Biochemist: The nanobody covers a helical surface of a DUF2489 domain-containing protein from Pseudomonadota. I'll number each chain sequentially, without an antibody scheme.

The target is: MQPSQATELNMFNHLNEDHQRELRAQIADCALALSQGAVPLLEGVRRLAALSFDGVGRNGDPDFGLFVAIDSQTDHLPAATARSFCSAAWLHQCDRELADVESFYGSDINSACERLIARFGSEA

The starting nanobody is: QVQLVESGGGLVQAGGSLRLSCAASGFTFDYYIMGWYRQAPGKEREFVAAINVSGDNTYYADSVKGRFTISRDNAKNTVYLQMNSLKPEDTAVYYCAVPRGPNPRRPDPRDYWGQGTQVTVSS

Co-folded model of the target and the binder:
Amino acid sequence: MQPSQATELNMFNHLNEDHQRELRAQIADCALALSQGAVPLLEGVRRLAALSFDGVGRNGDPDFGLFVAIDSQTDHLPAATARSFCSAAWLHQCDRELADVESFYGSDINSACERLIARFGSEA
Amino acid sequence: QVQLVESGGGLVQAGGSLRLSCAASGFTFDYYIMGWYRQAPGKEREFVAAINVSGDNTYYADSVKGRFTISRDNAKNTVYLQMNSLKPEDTAVYYCAVPRGPNPRRPDPRDYWGQGTQVTVSS
Repeated sequence: MQPSQATELNMFNHLNEDHQRELRAQIADCALALSQGAVPLLEGVRRLAALSFDGVGRNGDPDFGLFVAIDSQTDHLPAATARSFCSAAWLHQCDRELADVESFYGSDINSACERLIARFGSEA
Repeated sequence: QVQLVESGGGLVQAGGSLRLSCAASGFTFDYYIMGWYRQAPGKEREFVAAINVSGDNTYYADSVKGRFTISRDNAKNTVYLQMNSLKPEDTAVYYCAVPRGPNPRRPDPRDYWGQGTQVTVSS
């Protein structure tokens, strides 16, 4: 193998490792932000559910499964970008339902976030 | 298909105890809040108790606090209701459910319901 080919393979491995490190950091960052209340609950839950399908988590992964389940239970609620098209009365009802998510799922969300941070945050 | 099968109901004298079980299948039990509800003759179905996914938070109707205990065993896909100090007012059909929405205190027609088990408390 010529030295230039070994250098190019090392660059590809470095770029792949950087990409994988970035994806893992996105999971850890989102889980931390969600657990600290730094992002809206629905946004954080939906991002973590989506990341489980991007190839960094795996199907049936128990630490992502909670977010997929909550996303499914709340799929009728408007995303932040759609709220300006909703009536005030409807948004008030949606916000009550989101408060219920925090009240009844909050500790489980925090526990799953802690596990995700431990799994993906130490690799940064 | 979601299946919920309640058991452990029966006739008991006031002051007695019963333990209800609900065996769940057809879904990933570990991801969902579970609830117990009851319906007395001529009354609407009412919330009794709920338990979060990990089992470390529990919620009760005021009428049963201190007497009833909800628990779950995720390895066995089972939720339990321990009922102590039973009163004639506790007489009802008891149902377990998987709430479709995030608030177990507000039962919804879209919830997944069991067939129920009769609890009768005689004076």

How do they meet?

Structural biologist: CDR1 lies over the target's G65 and A69 and reaches its aromatic pair, F104 and Y105. CDR2 hydrogen-bonds to target S107 and D108, while CDR3 covers Q73, E97, D100, V101 and F104. All structures and effects here are model predictions, untested by experiment. Each design is compared with the baseline, the best one so far.

Biochemist: What happens with the nanobody substitutions I33L, Y59I, P104L and R105K together?

Structural biologist: Computed binding goes down sharply. All four original residues rest against target F104, and I33 also touches Y105. The variant has no reliable placement, so disturbing that cluster is a plausible cause, but no single substitution can be blamed.

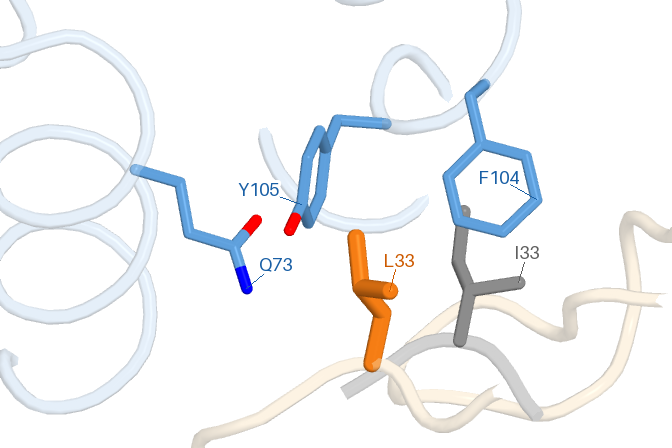
I33L near target Q73, F104 and Y105, with the old side chain gray, the new one orange and target residues blue. These views use one predicted model apiece and draw its polar contacts as dashes; some don't hold up in repeat predictions, and the text doesn't count them.

Biochemist: And Y32F alone, in CDR1?

Structural biologist: It is strongly disfavored by the calculation. Y32 sits against target A69, and removing just its hydroxyl leaves the docking uncertain. That group may matter, though the contacts don't show why.

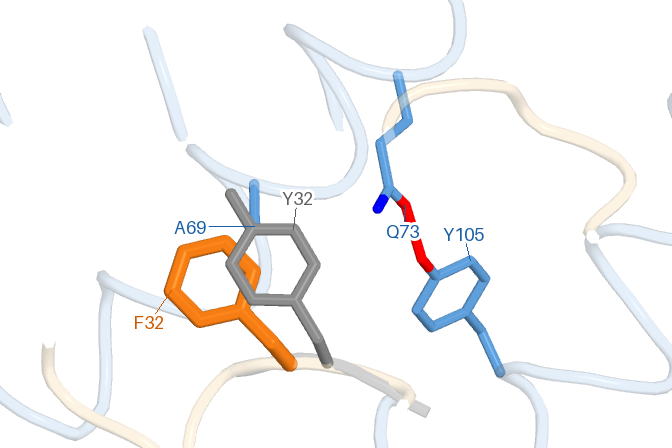
Y32F beside target A69, Q73 and Y105.

Biochemist: What about P102M in CDR3?

Structural biologist: That is predicted to improve binding. Proline touches target E97 and V101, whereas methionine lies against Q73, T74, D100, V101 and Y105. Its long, flexible, nonpolar side chain probably fills the space between helices better. Elsewhere, nanobody R105 loses contact with F104, and nanobody D56 no longer sits near the like-charged target D108. P102M enters the baseline.

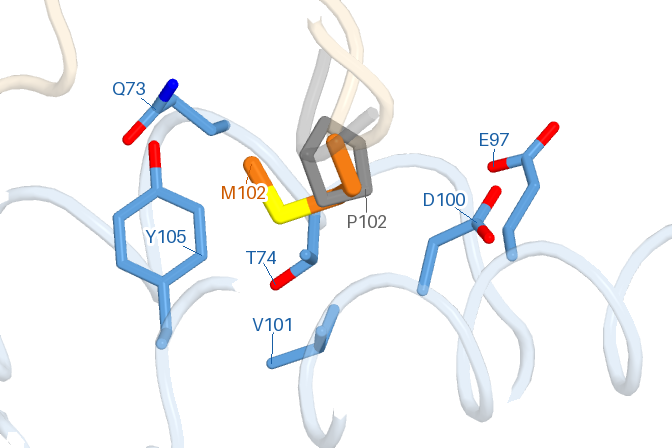
P102M among target Q73, T74, E97, D100, V101 and Y105.

Biochemist: How does I33Y in CDR1 fare?

Structural biologist: The predicted effect is strongly negative. Isoleucine fits against target F104 and Y105, while the tyrosine variant finds no convincing pose. I infer that a third ring is too bulky there.

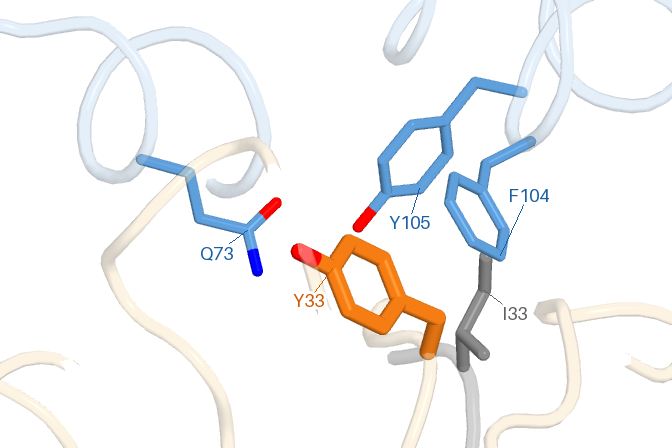
I33Y near target Q73, F104 and Y105.

Biochemist: And M102N?

Structural biologist: Computed binding goes down steeply. Methionine's broad contact from target Q73 to Y105 gives way to an uncertain complex. Asparagine is shorter and polar, and probably suits the surface around V101 less well than either methionine or proline.

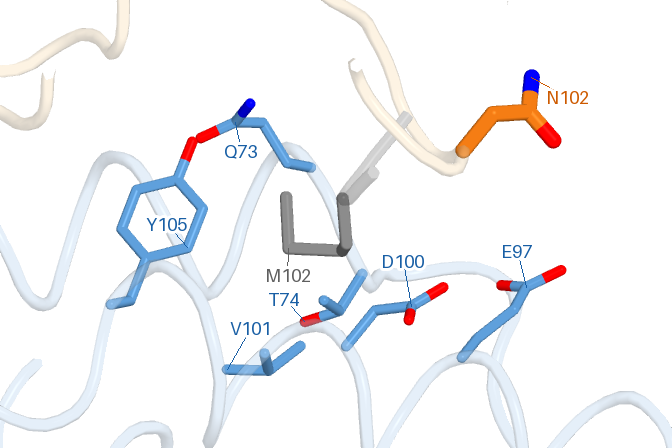
M102N, overlaid on the earlier pose, near target Q73, T74, V101 and Y105.

Biochemist: Suppose N57I and Y59I in CDR2 come with P99E and G101A in CDR3.

Structural biologist: The set is computed to be highly unfavorable. In the baseline, N57 hydrogen-bonds to target S107, Y59 leans on F104, and P99 and G101 graze Q73. No dependable pose remains. Isoleucines supply neither a side-chain hydrogen bond nor a ring, and replacing proline and glycine could reshape the loop.

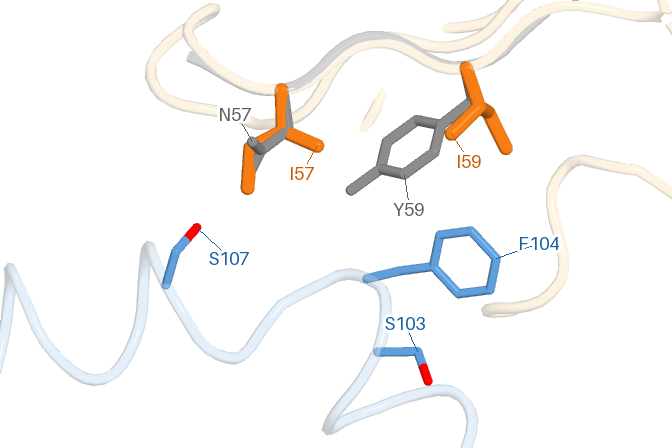
Y59I and N57I, overlaid on the earlier pose, near target S103, F104 and S107.

Biochemist: What about P99L, R100E, G101Y and N103T, all in CDR3?

Structural biologist: They are predicted to impair binding severely. The first three positions only brush target Q73, while N103 rests on D100 and F104. The variant cannot be placed with confidence. Perhaps this stretch holds M102 in position, but the causes can't be separated.

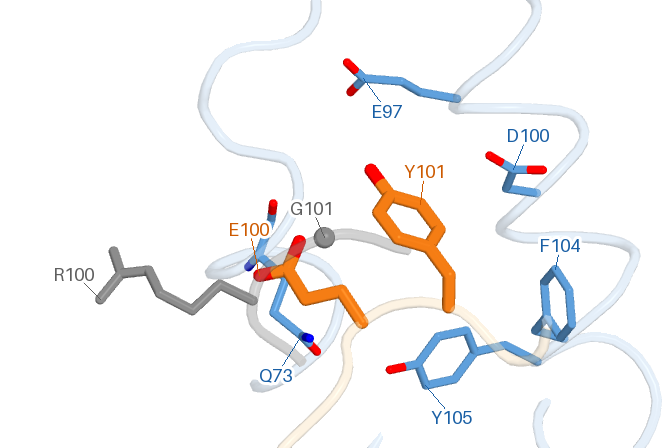
G101Y and R100E, overlaid on the earlier pose, near target Q73, E97 and D100.

Biochemist: Take Y31F, I33N, S54F and M102V together.

Structural biologist: That design is heavily disfavored by the calculation. Y31 normally touches target P62 and G65, and the variant's pose is unresolved. It puts a polar group against the aromatic pair, removes the S54 hydroxyl that bonds to target D108, and shortens residue 102. Any of these could contribute.

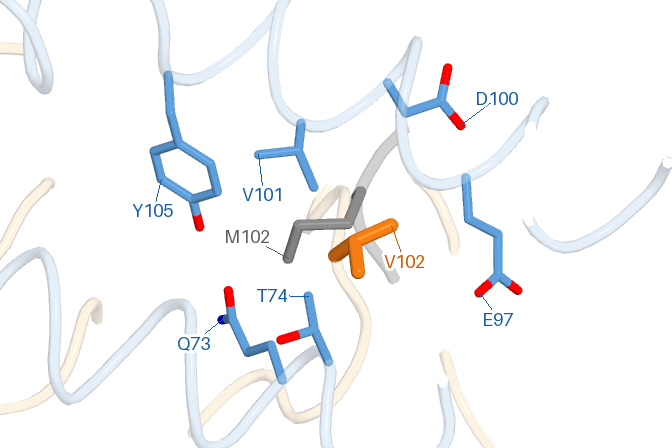
M102V near target Q73, T74, V101 and Y105.

Biochemist: And Y32F with S54D, N103D and P104A?

Structural biologist: Computed binding goes far down, and the docking is again unreliable. Y32F, at a position now touching target A69 and Q73, is already costly alone. The new aspartates would also face target D108 and D100, probably repelling them, while alanine offers F104 less surface than proline does.

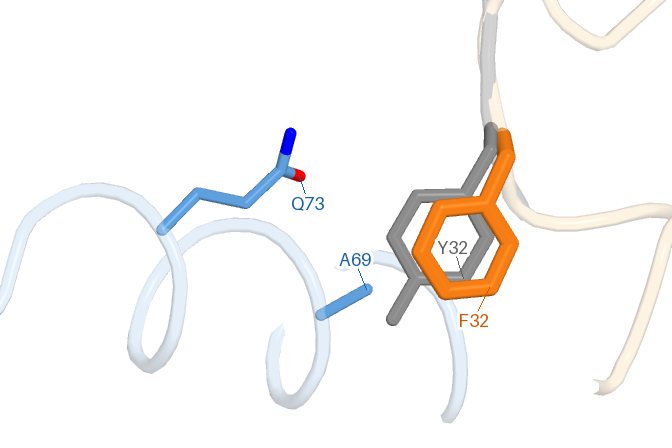
Y32F, overlaid on the earlier pose, beside target A69 and Q73.

Biochemist: What does Y31V do in CDR1?

Structural biologist: Computed binding goes up. Tyrosine touches target P62 and G65, whereas valine settles against G65, L66 and A69. Glycine and alanine leave a shallow patch on that helix, which a compact hydrophobic side chain seems to match. The baseline now carries Y31V and P102M.

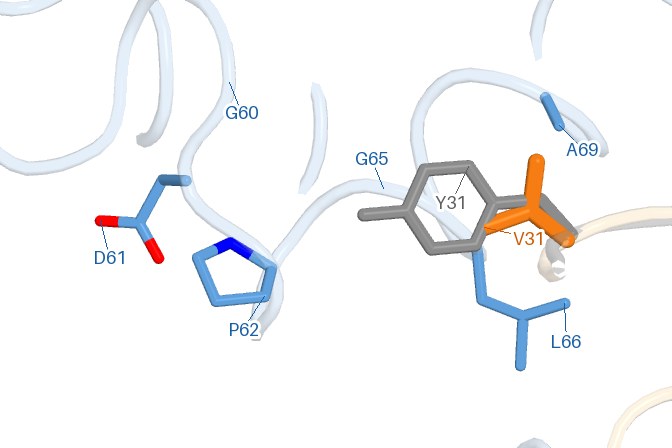
Y31V near target P62, G65, L66 and A69.

Biochemist: And S54Q in CDR2?

Structural biologist: The predicted effect is about neutral. Serine hydrogen-bonds to target D108 through both side chain and backbone. Glutamine keeps those bonds and reaches S111 and S107, including the latter's backbone. However, nanobody N57 loses its bond to S107, which may offset the gain. The baseline keeps serine.

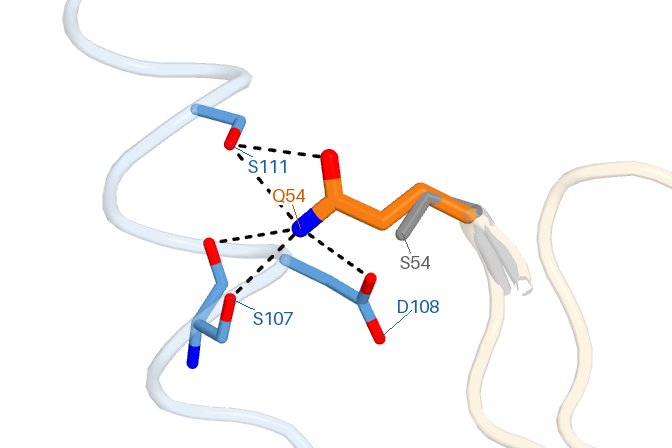
S54Q beside target S107, D108 and S111.

Biochemist: How about Y32Q, N52Q, Y59D and R100S?

Structural biologist: Together they are computed to be very unfavorable. The rings against target A69, Q73 and F104 disappear, and the amide that bonds to target D108 is lengthened, while R100 has little contact to lose. Without a credible pose, I can't apportion the cost.

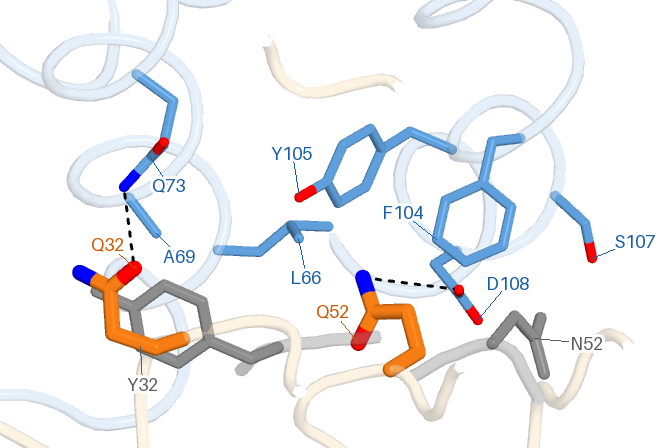
N52Q and Y32Q near target A69, Q73 and D108.

Biochemist: And N52H, Y59V, M102R and N103Y?

Structural biologist: The predicted effect is negative and large, with no settled complex. N52's bond to target D108 and the packing of Y59 and N103 on F104 are all at stake. Arginine might seem suited to the acidic E97 and D100 nearby, but it also brings charge to methionine's spot against V101. Its individual effect is unknown.

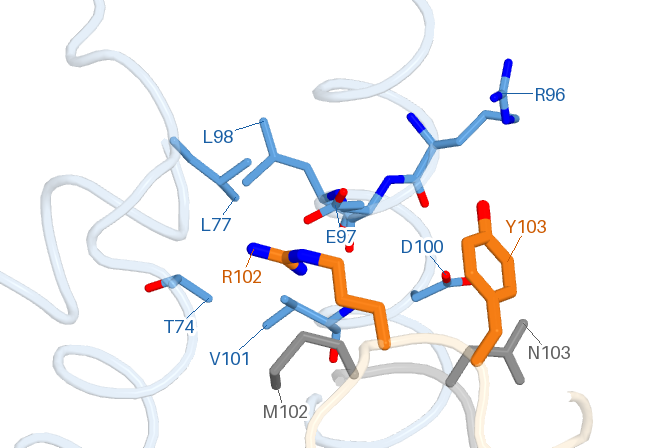
M102R and N103Y, overlaid on the earlier pose, near target E97, D100 and V101.

Biochemist: What about Y32L by itself?

Structural biologist: It is predicted to impair binding greatly. Tyrosine lies against target A69 and Q73, and leucine yields no trustworthy pose. Since phenylalanine also fares badly, hydrophobicity alone appears insufficient here.

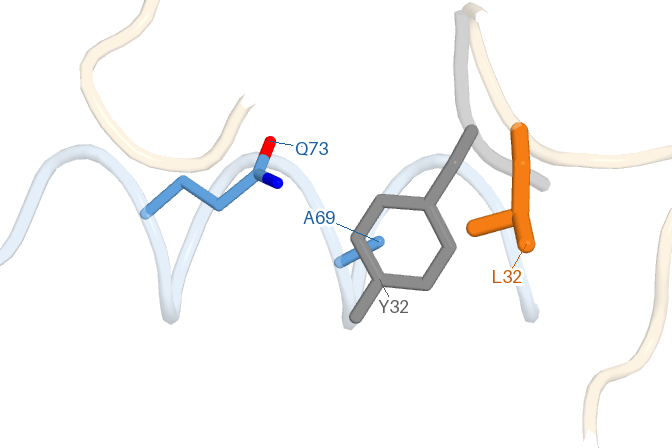
Y32L beside target A69 and Q73.

Biochemist: And R100A in CDR3?

Structural biologist: Computed binding is essentially unchanged. Arginine and alanine both only skim target Q73, so the long side chain seems to add little. Nanobody R106 also ends up near the like-charged target R96. The baseline keeps arginine.

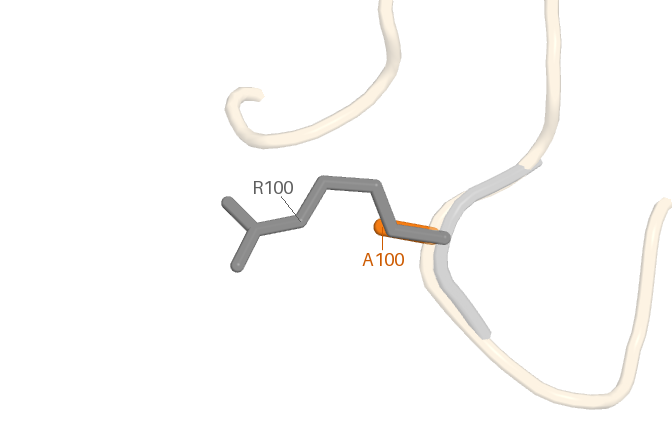
R100A, with no target residue close enough to be drawn.

Biochemist: What does N52L do in CDR2?

Structural biologist: It is strongly disfavored by the calculation. Asparagine both hydrogen-bonds to and presses against target D108, and with leucine the pose becomes uncertain. Leucine is similar in size but has no side-chain donor, so it probably leaves that carboxylate covered and short of a partner.

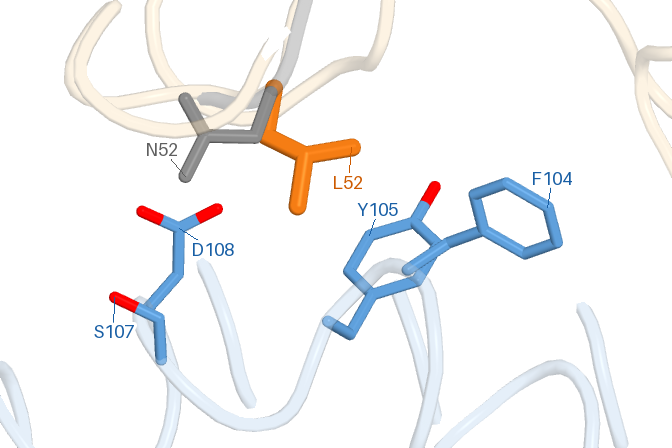
N52L, overlaid on the earlier pose, near target F104, Y105, S107 and D108.

Biochemist: Consider V31Y, V53R, S54F and D108S, that one being the nanobody's own D108.

Structural biologist: Computed binding goes down markedly, and no clear pose emerges. V31Y undoes the predicted gain at target G65, L66 and A69. V53 and S54 both hold target D108 through backbone hydrogen bonds, which bulkier side chains could displace. The nanobody's D108, in CDR3, has no consistent target contact.

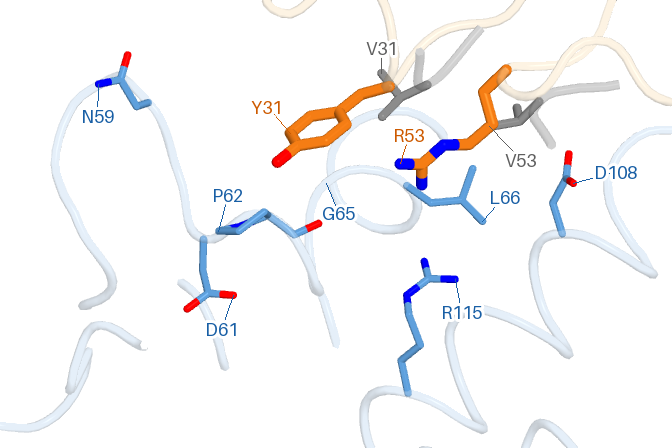
V31Y and V53R near target G65, L66 and D108.

Biochemist: And I33L, S54Q, N57K and Y59F?

Structural biologist: This combination is computed to be favorable and becomes the baseline. L33 keeps contact with target Y105 but leaves F104, where F59 preserves tyrosine's ring packing. Q54 bonds to target S107 and S111, retaining the backbone bond to D108 but not the side-chain one. K57 rests against S107 instead of bonding to it, and nanobody D56 gains that bond. S54Q alone is neutral, and none of the others is isolated, so the credit belongs to the set.

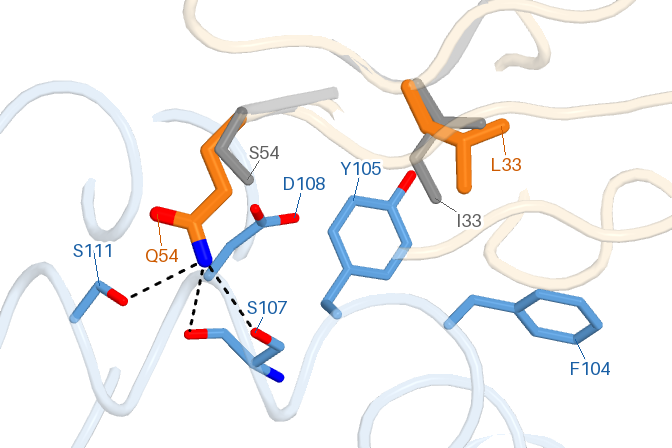
S54Q and I33L near target F104, Y105, S107, D108 and S111.

Biochemist: Which design is best overall?

Structural biologist: That one, carrying Y31V, I33L, S54Q, N57K, Y59F and P102M. Its predicted binding is far better than the starting nanobody's, and its interface is confidently modelled, including a salt bridge from nanobody R106 to target D100.

Its sequence is: QVQLVESGGGLVQAGGSLRLSCAASGFTFDVYLMGWYRQAPGKEREFVAAINVQGDKTFYADSVKGRFTISRDNAKNTVYLQMNSLKPEDTAVYYCAVPRGMNPRRPDPRDYWGQGTQVTVSS

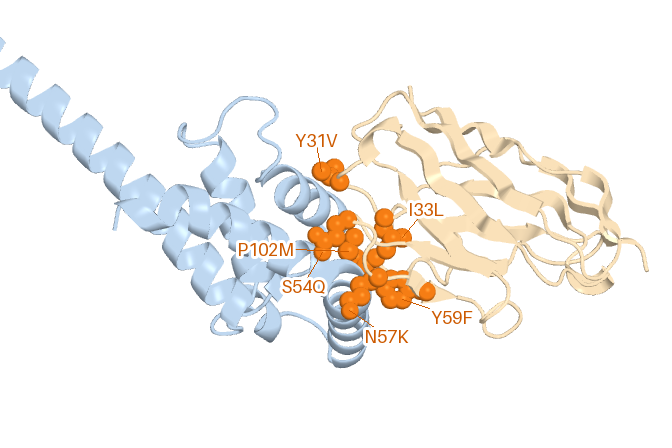
The whole final complex, with the target pale blue, the nanobody pale orange and side chains that differ from the start as orange spheres.

Biochemist: So what does this target want from a binder?

Structural biologist: The predictions favor a compact hydrophobic residue at nanobody position 31 against target G65, L66 and A69, tyrosine at 32, and a long nonpolar side chain at 102 between target Q73, V101 and Y105. Around the target's aromatic pair, the better designs keep isoleucine or leucine at 33, a ring at 59, and N103 and P104. Target S107, D108 and S111 suit hydrogen-bonding partners: asparagine at 52, the backbone of 53 and 54, and serine or glutamine at 54. The arginine at nanobody position 100 appears dispensable.

The calculations argue against phenylalanine or leucine at 32, tyrosine at 33, leucine at 52 and asparagine at 102. Adding acids opposite target D100 or D108 and rewriting much of CDR3 also look risky, though that evidence comes only from combined substitutions.